# Reading a nanobody interface with ribosomal RNA small subunit methyltransferase E

The target, ribosomal RNA small subunit methyltransferase E: MSASLLRSDEIPDDGGRLVISGPEGKHGAAALRLKPGEGILVGDGAGVLAECEVVSAAGSEVEVVVRSRTEHQAPRPSVTIVQALPKSERSELAVDLATEAGADEIIPWQADRCISRWTGGKDKADKGRQKWQNAARAAAKQARRAFEPPIGELVDTKTLTGMVADWANTSSAVIVLHEEESRAFTDLVANAVGEGIERIVLVVGPEGGVAEHEIEALREAGATPALLGPEVLRTSTAAAVALGAIGALTARWPSSRG

The starting nanobody: QVQLVESGGGLVQAGGSLRLSCAASGSTDDTLLMGWYRQAPGKQRELVATIIRGVLKNYADSVKGRFTISRDNAKNTVYLQMNSLKPEDTAVYYCRHVAVEGGYEFDYWGQGTQVTVSS

The two are predicted to dock like this:
Amino acid sequence: MSASLLRSDEIPDDGGRLVISGPEGKHGAAALRLKPGEGILVGDGAGVLAECEVVSAAGSEVEVVVRSRTEHQAPRPSVTIVQALPKSERSELAVDLATEAGADEIIPWQADRCISRWTGGKDKADKGRQKWQNAARAAAKQARRAFEPPIGELVDTKTLTGMVADWANTSSAVIVLHEEESRAFTDLVANAVGEGIERIVLVVGPEGGVAEHEIEALREAGATPALLGPEVLRTSTAAAVALGAIGALTARWPSSRG
Amino acid sequence: QVQLVESGGGLVQAGGSLRLSCAASGSTDDTLLMGWYRQAPGKQRELVATIIRGVLKNYADSVKGRFTISRDNAKNTVYLQMNSLKPEDTAVYYCRHVAVEGGYEFDYWGQGTQVTVSS
């Protein structure tokens, strides 16, 4: 089995000792039941992973010694997922799957055709965002990722359109996944690689699809609609499938030895 | 270190053909992209044709159906077959190779070869 991963914001150099406390320490001691001598990973969610050995685990604390500390580079190109809010029962699943597949950032989008709505008060959007961040953290730990993807603030289509226009002034490719397009997703990814694009932004619509006026506004701002593949995918799985295709076609995934 | 040497450029009449070759020397085990780019005087360098992961070919719209990219893995060489050449194809053509080592991209360019298409 892969070693468990615990979070800590500060991770010392090789040979250093670290006490993990609070809810994370309780998880390690009580839920994982870690024992002295066990190997674990400790990560800060910001690129540092350390192979550690448990010194003690009791109550709500786990003490470890760092055996090997590594600072990982962010994947290139980075991938930002703009995720239209799925139906409530599938909301965190979309985040879970995208995080496991390697998303570098996830931005919730209140698209016109979303069934779920986080509007109607700042508290509702904040609570939804926090549920998504909790899901991303759990999925990143389970996938042993060095980076936990941040969850952005909820955007509506007007705000998203402005962000797309801003991205157009950077080394970015913004792709809207849309089933009625003839332009193939893989062609857009290949072109992005050939042009040296540093960020890919994927816009994933709600179950009811992206409204025509939203497609046109995003296109005018610089986004390109594209067909991901021949199958019709649920909004909760589309980002993960697209991340797999990006991994295979970019430097994010190593190739087989020639 | 990867070094790229282009050959096959020259002067050709419109409607003619040329075949560019790019031989890569040096070691790399992980190649993301091999391809051809061109730059006409006073213009920005533009993508002409690329091969991603040795499999996925991509072409600029202006050359589709006329140009063919290919490679010979055994000789570590990439080719560009240019047919039905037009005066607007006149440019310096550059070979590009992107290697990936330890998760980092390493971008290599050749010196360029001149292609001139007279009408």

The site combined a helical target surface, including A190, V193, G194 and L249, with a loop running on from T250. The binder's CDR2 lay against the helices and reached the loop, which CDR1 and CDR3 also met. Its framework residues Y37 and L47 sat against target G194. Residues are numbered sequentially along each chain, without an antibody numbering scheme.

Every structure here was computed, and every effect rests on a prediction model's assessment of the interface, with nothing measured. Each mutant was made from the best design so far, called the baseline, and compared with it. All substitutions were in the binder.

## 1. D30T

In this binder, D30T was predicted to leave binding about the same. The CDR1 aspartate had rested against target S255 and hydrogen-bonded to it, including to its backbone. Threonine, uncharged and branched, made no consistent contact with the target. Since losing those bonds cost so little, they probably contributed little. The starting design remained the baseline.

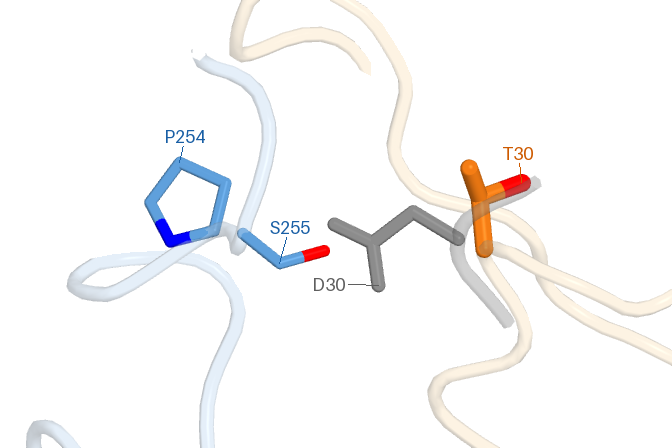
D30T beside target P254 and S255, with the old side chain in gray, the new one in orange and target residues in blue. Here and below, any dashes link polar atoms that lie close in one sampled model; the text counts only contacts that most of the models share.

## 2. L56F

After L56F, the binder showed a predicted gain in affinity over the baseline. Leucine at this CDR2 position had touched target L249, whereas phenylalanine also reached T186 and A190. The larger ring probably covered more of the helical surface, and the gain came despite the loss of a hydrogen bond from binder D30 to target S255. L56F was carried forward.

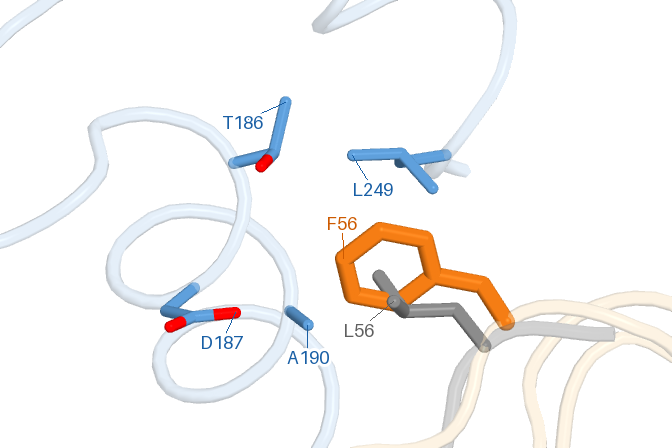
L56F with target T186, D187, A190 and L249.

## 3. V100L

When V100L was introduced, the computed verdict for binding was severe impairment. Valine in CDR3 had lain against target A251, but the mutant could not be placed reliably on the target. Leucine is only one carbon larger, and the contacts do not explain so large a loss. The baseline kept valine.

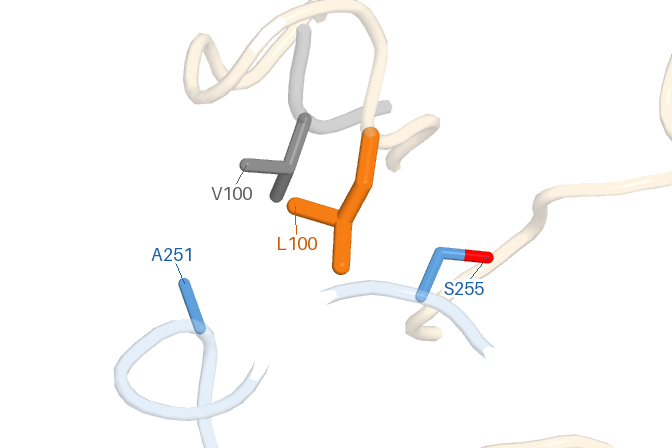
V100L with target A251 and S255.

## 4. N58K + Y104W

For the N58K + Y104W mutant, predicted binding deteriorated sharply. Binder N58 in CDR2 had packed against target A190, while Y104 in CDR3 only grazed target Q73. With a positive charge at one position and a bulkier ring at the other, no trustworthy complex emerged. This mutant alone could not separate their effects, and neither was kept.

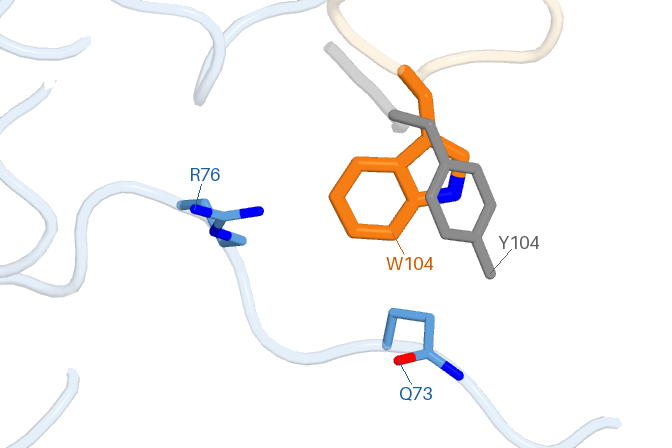
Y104W, laid onto the earlier design's pose, with target Q73 and R76.

## 5. R96F

Relative to the baseline, R96F made the nanobody a far poorer binder in the prediction. This CDR3 arginine had hydrogen-bonded to the backbone of target G194. A phenylalanine side chain has no donor for such a bond, which may be why the mutant found no well-defined position on the target. Arginine stayed.

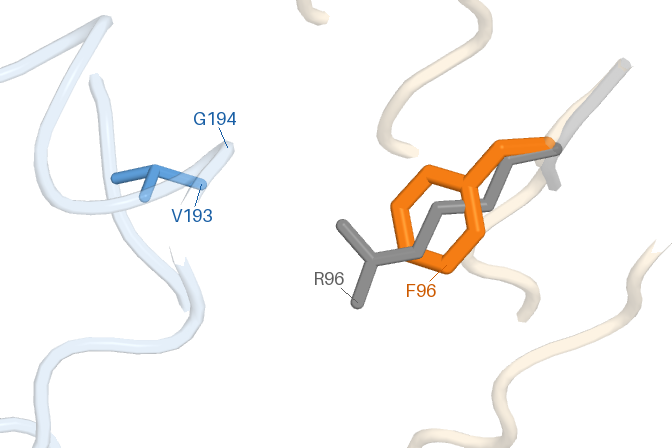
R96F, laid onto the earlier design's pose, with target V193 and G194.

## 6. N58Y

The substitution was N58Y, and the modelled hold on the target became tighter. Asparagine had contacted only target A190. Tyrosine kept that contact, extended across D187 and N191, and hydrogen-bonded to N191. A broad ring with a polar tip seems to suit this partly polar helix face. Although binder V100 lost its packing against target A251, N58Y joined L56F in the baseline.

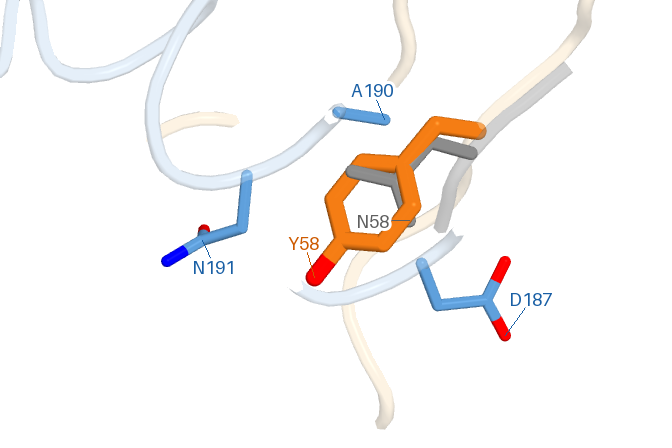
N58Y with target D187, A190 and N191.

## 7. D30Y + E105L

In this binder, D30Y + E105L was predicted to reduce binding greatly. D30 had rested on target S255, and E105 in CDR3 on target A251. Both acids gave way to more hydrophobic side chains, and the binder's placement became uncertain. Neither substitution was tested alone, so the loss cannot be assigned to either. The pair was dropped.

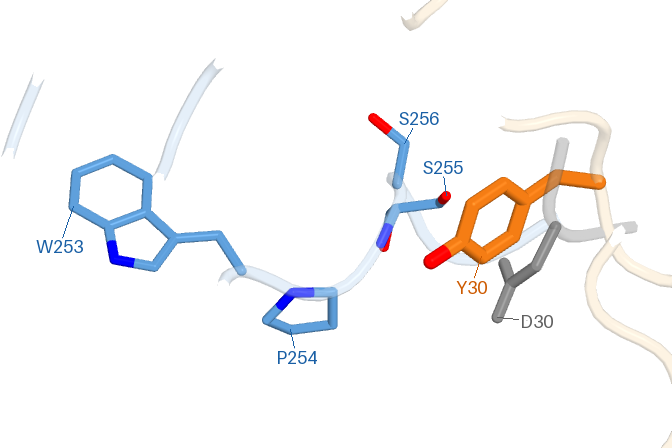
D30Y, laid onto the earlier design's pose, with target W253, P254, S255 and S256.

## 8. R53W + R96Y

After R53W + R96Y, the binder showed a large loss in predicted affinity. R53 in CDR2 had hydrogen-bonded to the backbone of target A248, T250 and W253, and R96 to that of G194. The mutant had no dependable bound arrangement. Rigid aromatic rings probably could not reproduce the reach and hydrogen bonding of arginine, though each substitution's share is unknown. Both arginines were retained.

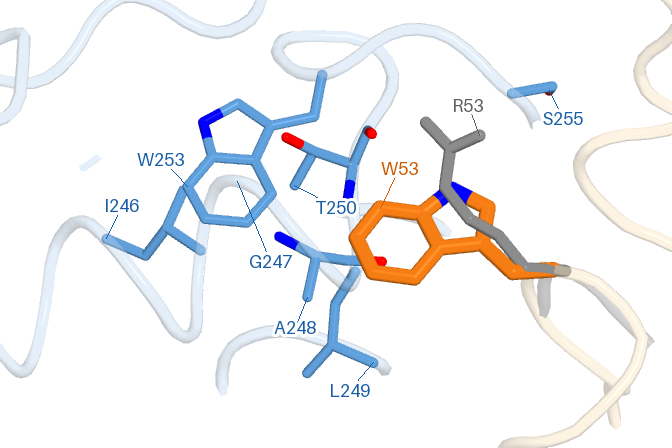
R53W, laid onto the earlier design's pose, with target I246 through T250, W253 and S255.

## 9. Y58K

When Y58K was introduced, the computed verdict for binding was strong impairment. Tyrosine had covered target D187, A190 and N191, and without it no convincing complex was found. A flexible, charged chain apparently could not replace the ring, even with acidic D187 nearby. This suggests that lysine 58 could also have been enough to unsettle mutant 4. The baseline kept Y58.

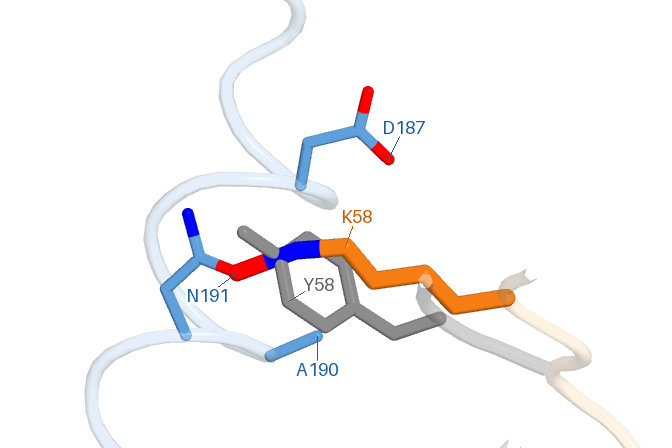
Y58K with target D187, A190 and N191.

## 10. L33F

For the L33F mutant, binding was expected to deteriorate. Both leucine and phenylalanine at this CDR1 position packed against target V193, but in the mutant, binder I52 lost its own contact with V193. The ring thus gained no new partner and may have crowded a neighbour off the same small hydrophobic spot. Leucine stayed.

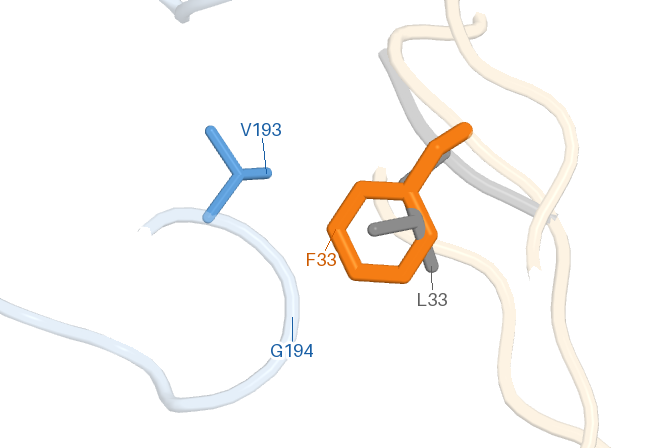
L33F with target V193 and G194.

## 11. F56Y

Relative to the baseline, F56Y made the nanobody a better predicted binder. Tyrosine preserved the packing against target T186, A190 and L249 and added hydrogen bonds to T186 and D187, including the D187 backbone. The two side chains differ only by a hydroxyl, so the likely explanation is that the ring already pointed toward polar groups that a hydroxyl could engage. The baseline now carried Y56 and Y58.

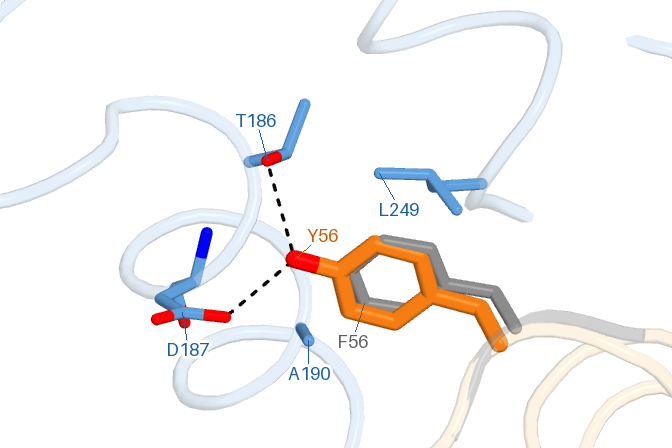
F56Y with target T186, D187, A190 and L249.

## 12. D29E

The substitution was D29E, and the modelled hold was neither clearly tighter nor looser. The CDR1 aspartate had brushed target R257 and G258 at the end of the chain, and glutamate brushed only G258. Binder L32 also lost its packing against target A251. Lengthening a peripheral side chain while keeping its charge apparently mattered little, and D29 was retained.

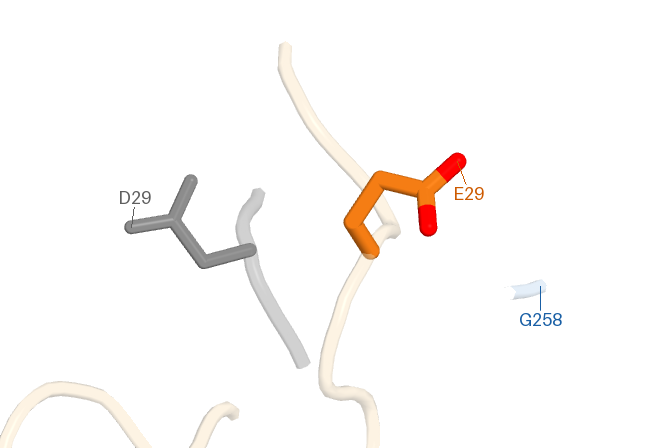
D29E with target G258.

## 13. V100L

In this binder, now bearing Y56 and Y58, V100L was predicted to leave binding essentially unaltered. Valine had only glancing contact with target A251, and leucine had similarly light contact with A251 and W253. The same substitution had been very costly in mutant 3. Perhaps the looser fit at position 100 now left room, or the improved CDR2 made the interface more tolerant. The baseline was unchanged.

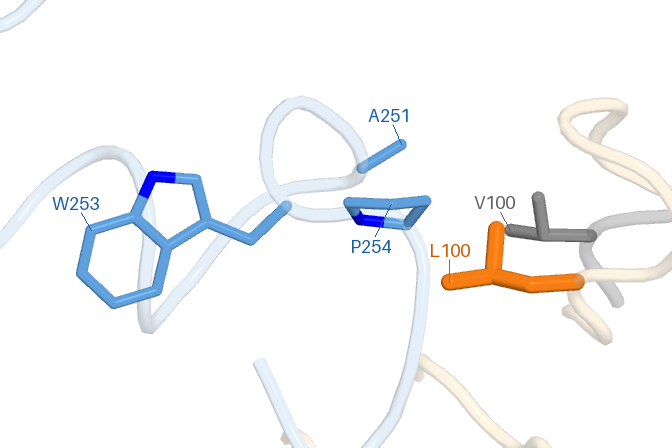
V100L with target A251, W253 and P254.

## 14. Y56T + R96F

After Y56T + R96F, predicted affinity fell far below the baseline, and the binder could not be positioned with confidence. Threonine was probably too short to span target T186, D187, A190 and L249 as Y56 had, while phenylalanine lacked the donor that linked R96 to target G194. R96F alone had badly damaged an earlier baseline, so this result says little about Y56T itself. Neither was kept.

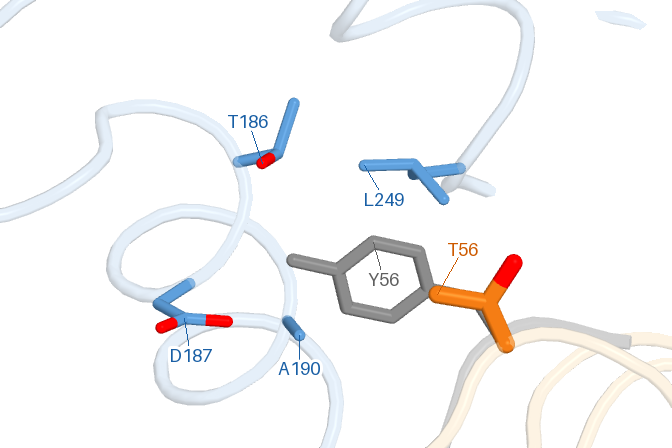
Y56T, laid onto the earlier design's pose, with target T186, D187, A190 and L249.

## 15. R53L

When R53L was introduced, the computed verdict for binding was major impairment. Arginine had been hydrogen-bonding to the backbone of target T250 and W253, and the leucine mutant yielded no reliable complex. Unlike mutant 8, this one isolated position 53. Both results fit the inference that the target loop needs a long side chain rich in hydrogen-bond donors. R53 stayed.

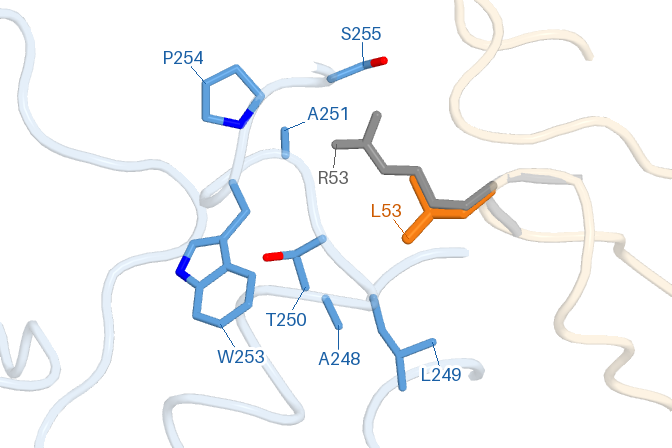
R53L, laid onto the earlier design's pose, with target A248 through A251 and W253 through S255.

## 16. D30G + E105T

For the D30G + E105T mutant, predicted binding improved. D30 had only skimmed target S255, and glycine skimmed S255 and R257. E105 had rested on target A251, whereas threonine had no lasting contact.

The added interactions appeared elsewhere: binder D29 formed a salt bridge with target R257, binder T31 made a backbone hydrogen bond to target S255, and binder R53 packed against target A248. Glycine's flexibility may have let CDR1 settle differently, but neither substitution can be credited alone. Both were carried forward.

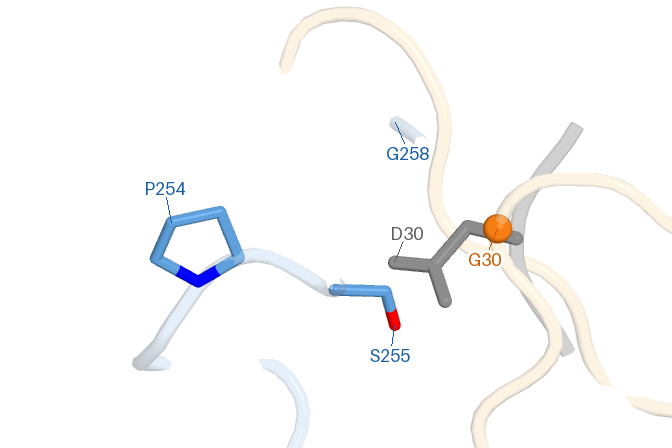
D30G with target P254, S255 and G258.

## The final design and what the target wants

The best design overall: QVQLVESGGGLVQAGGSLRLSCAASGSTDGTLLMGWYRQAPGKQRELVATIIRGVYKYYADSVKGRFTISRDNAKNTVYLQMNSLKPEDTAVYYCRHVAVEGGYTFDYWGQGTQVTVSS

It differed from the start by D30G + L56Y + N58Y + E105T and was predicted to bind far better, with a confidently modelled interface.

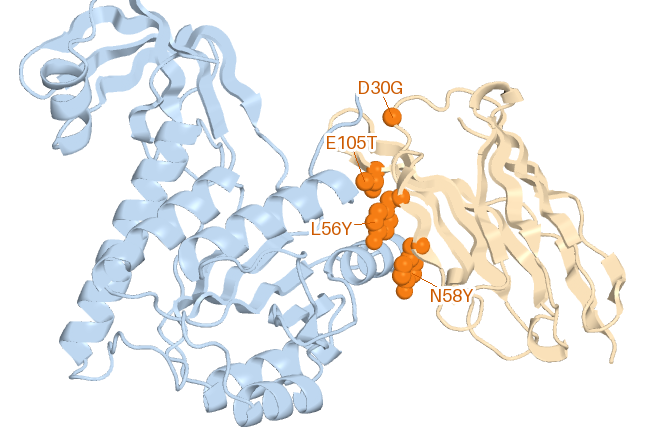
The whole final complex, with the target in pale blue, the binder in pale orange and the side chains that differ from the start as orange spheres.

Against the target helix containing T186, D187, A190 and N191, the predictions favored tyrosines at binder positions 56 and 58, each combining ring packing with hydrogen bonding. They also favored arginine at 53, bonded to the backbone of target A248, T250 and W253, and at 96, bonded to that of G194.

Binder L33 and I52 provided aliphatic packing around target V193, with leucine preferred to phenylalanine at 33. In the final model, binder L32 met target T250 and A251, Y37 and L47 met target G194, and framework D61 formed a salt bridge with target R183. Like I52, these last residues were never varied, so their importance is untested. At the edge, the predictions favored G30 and T105 as a pair, while tolerance for leucine at 100 depended on the rest of the binder.

The predictions argued against lysine at 58, the extra bulk of phenylalanine at 33, the D30Y + E105L pair, and exchanging either backbone-binding arginine for a hydrophobic or aromatic side chain.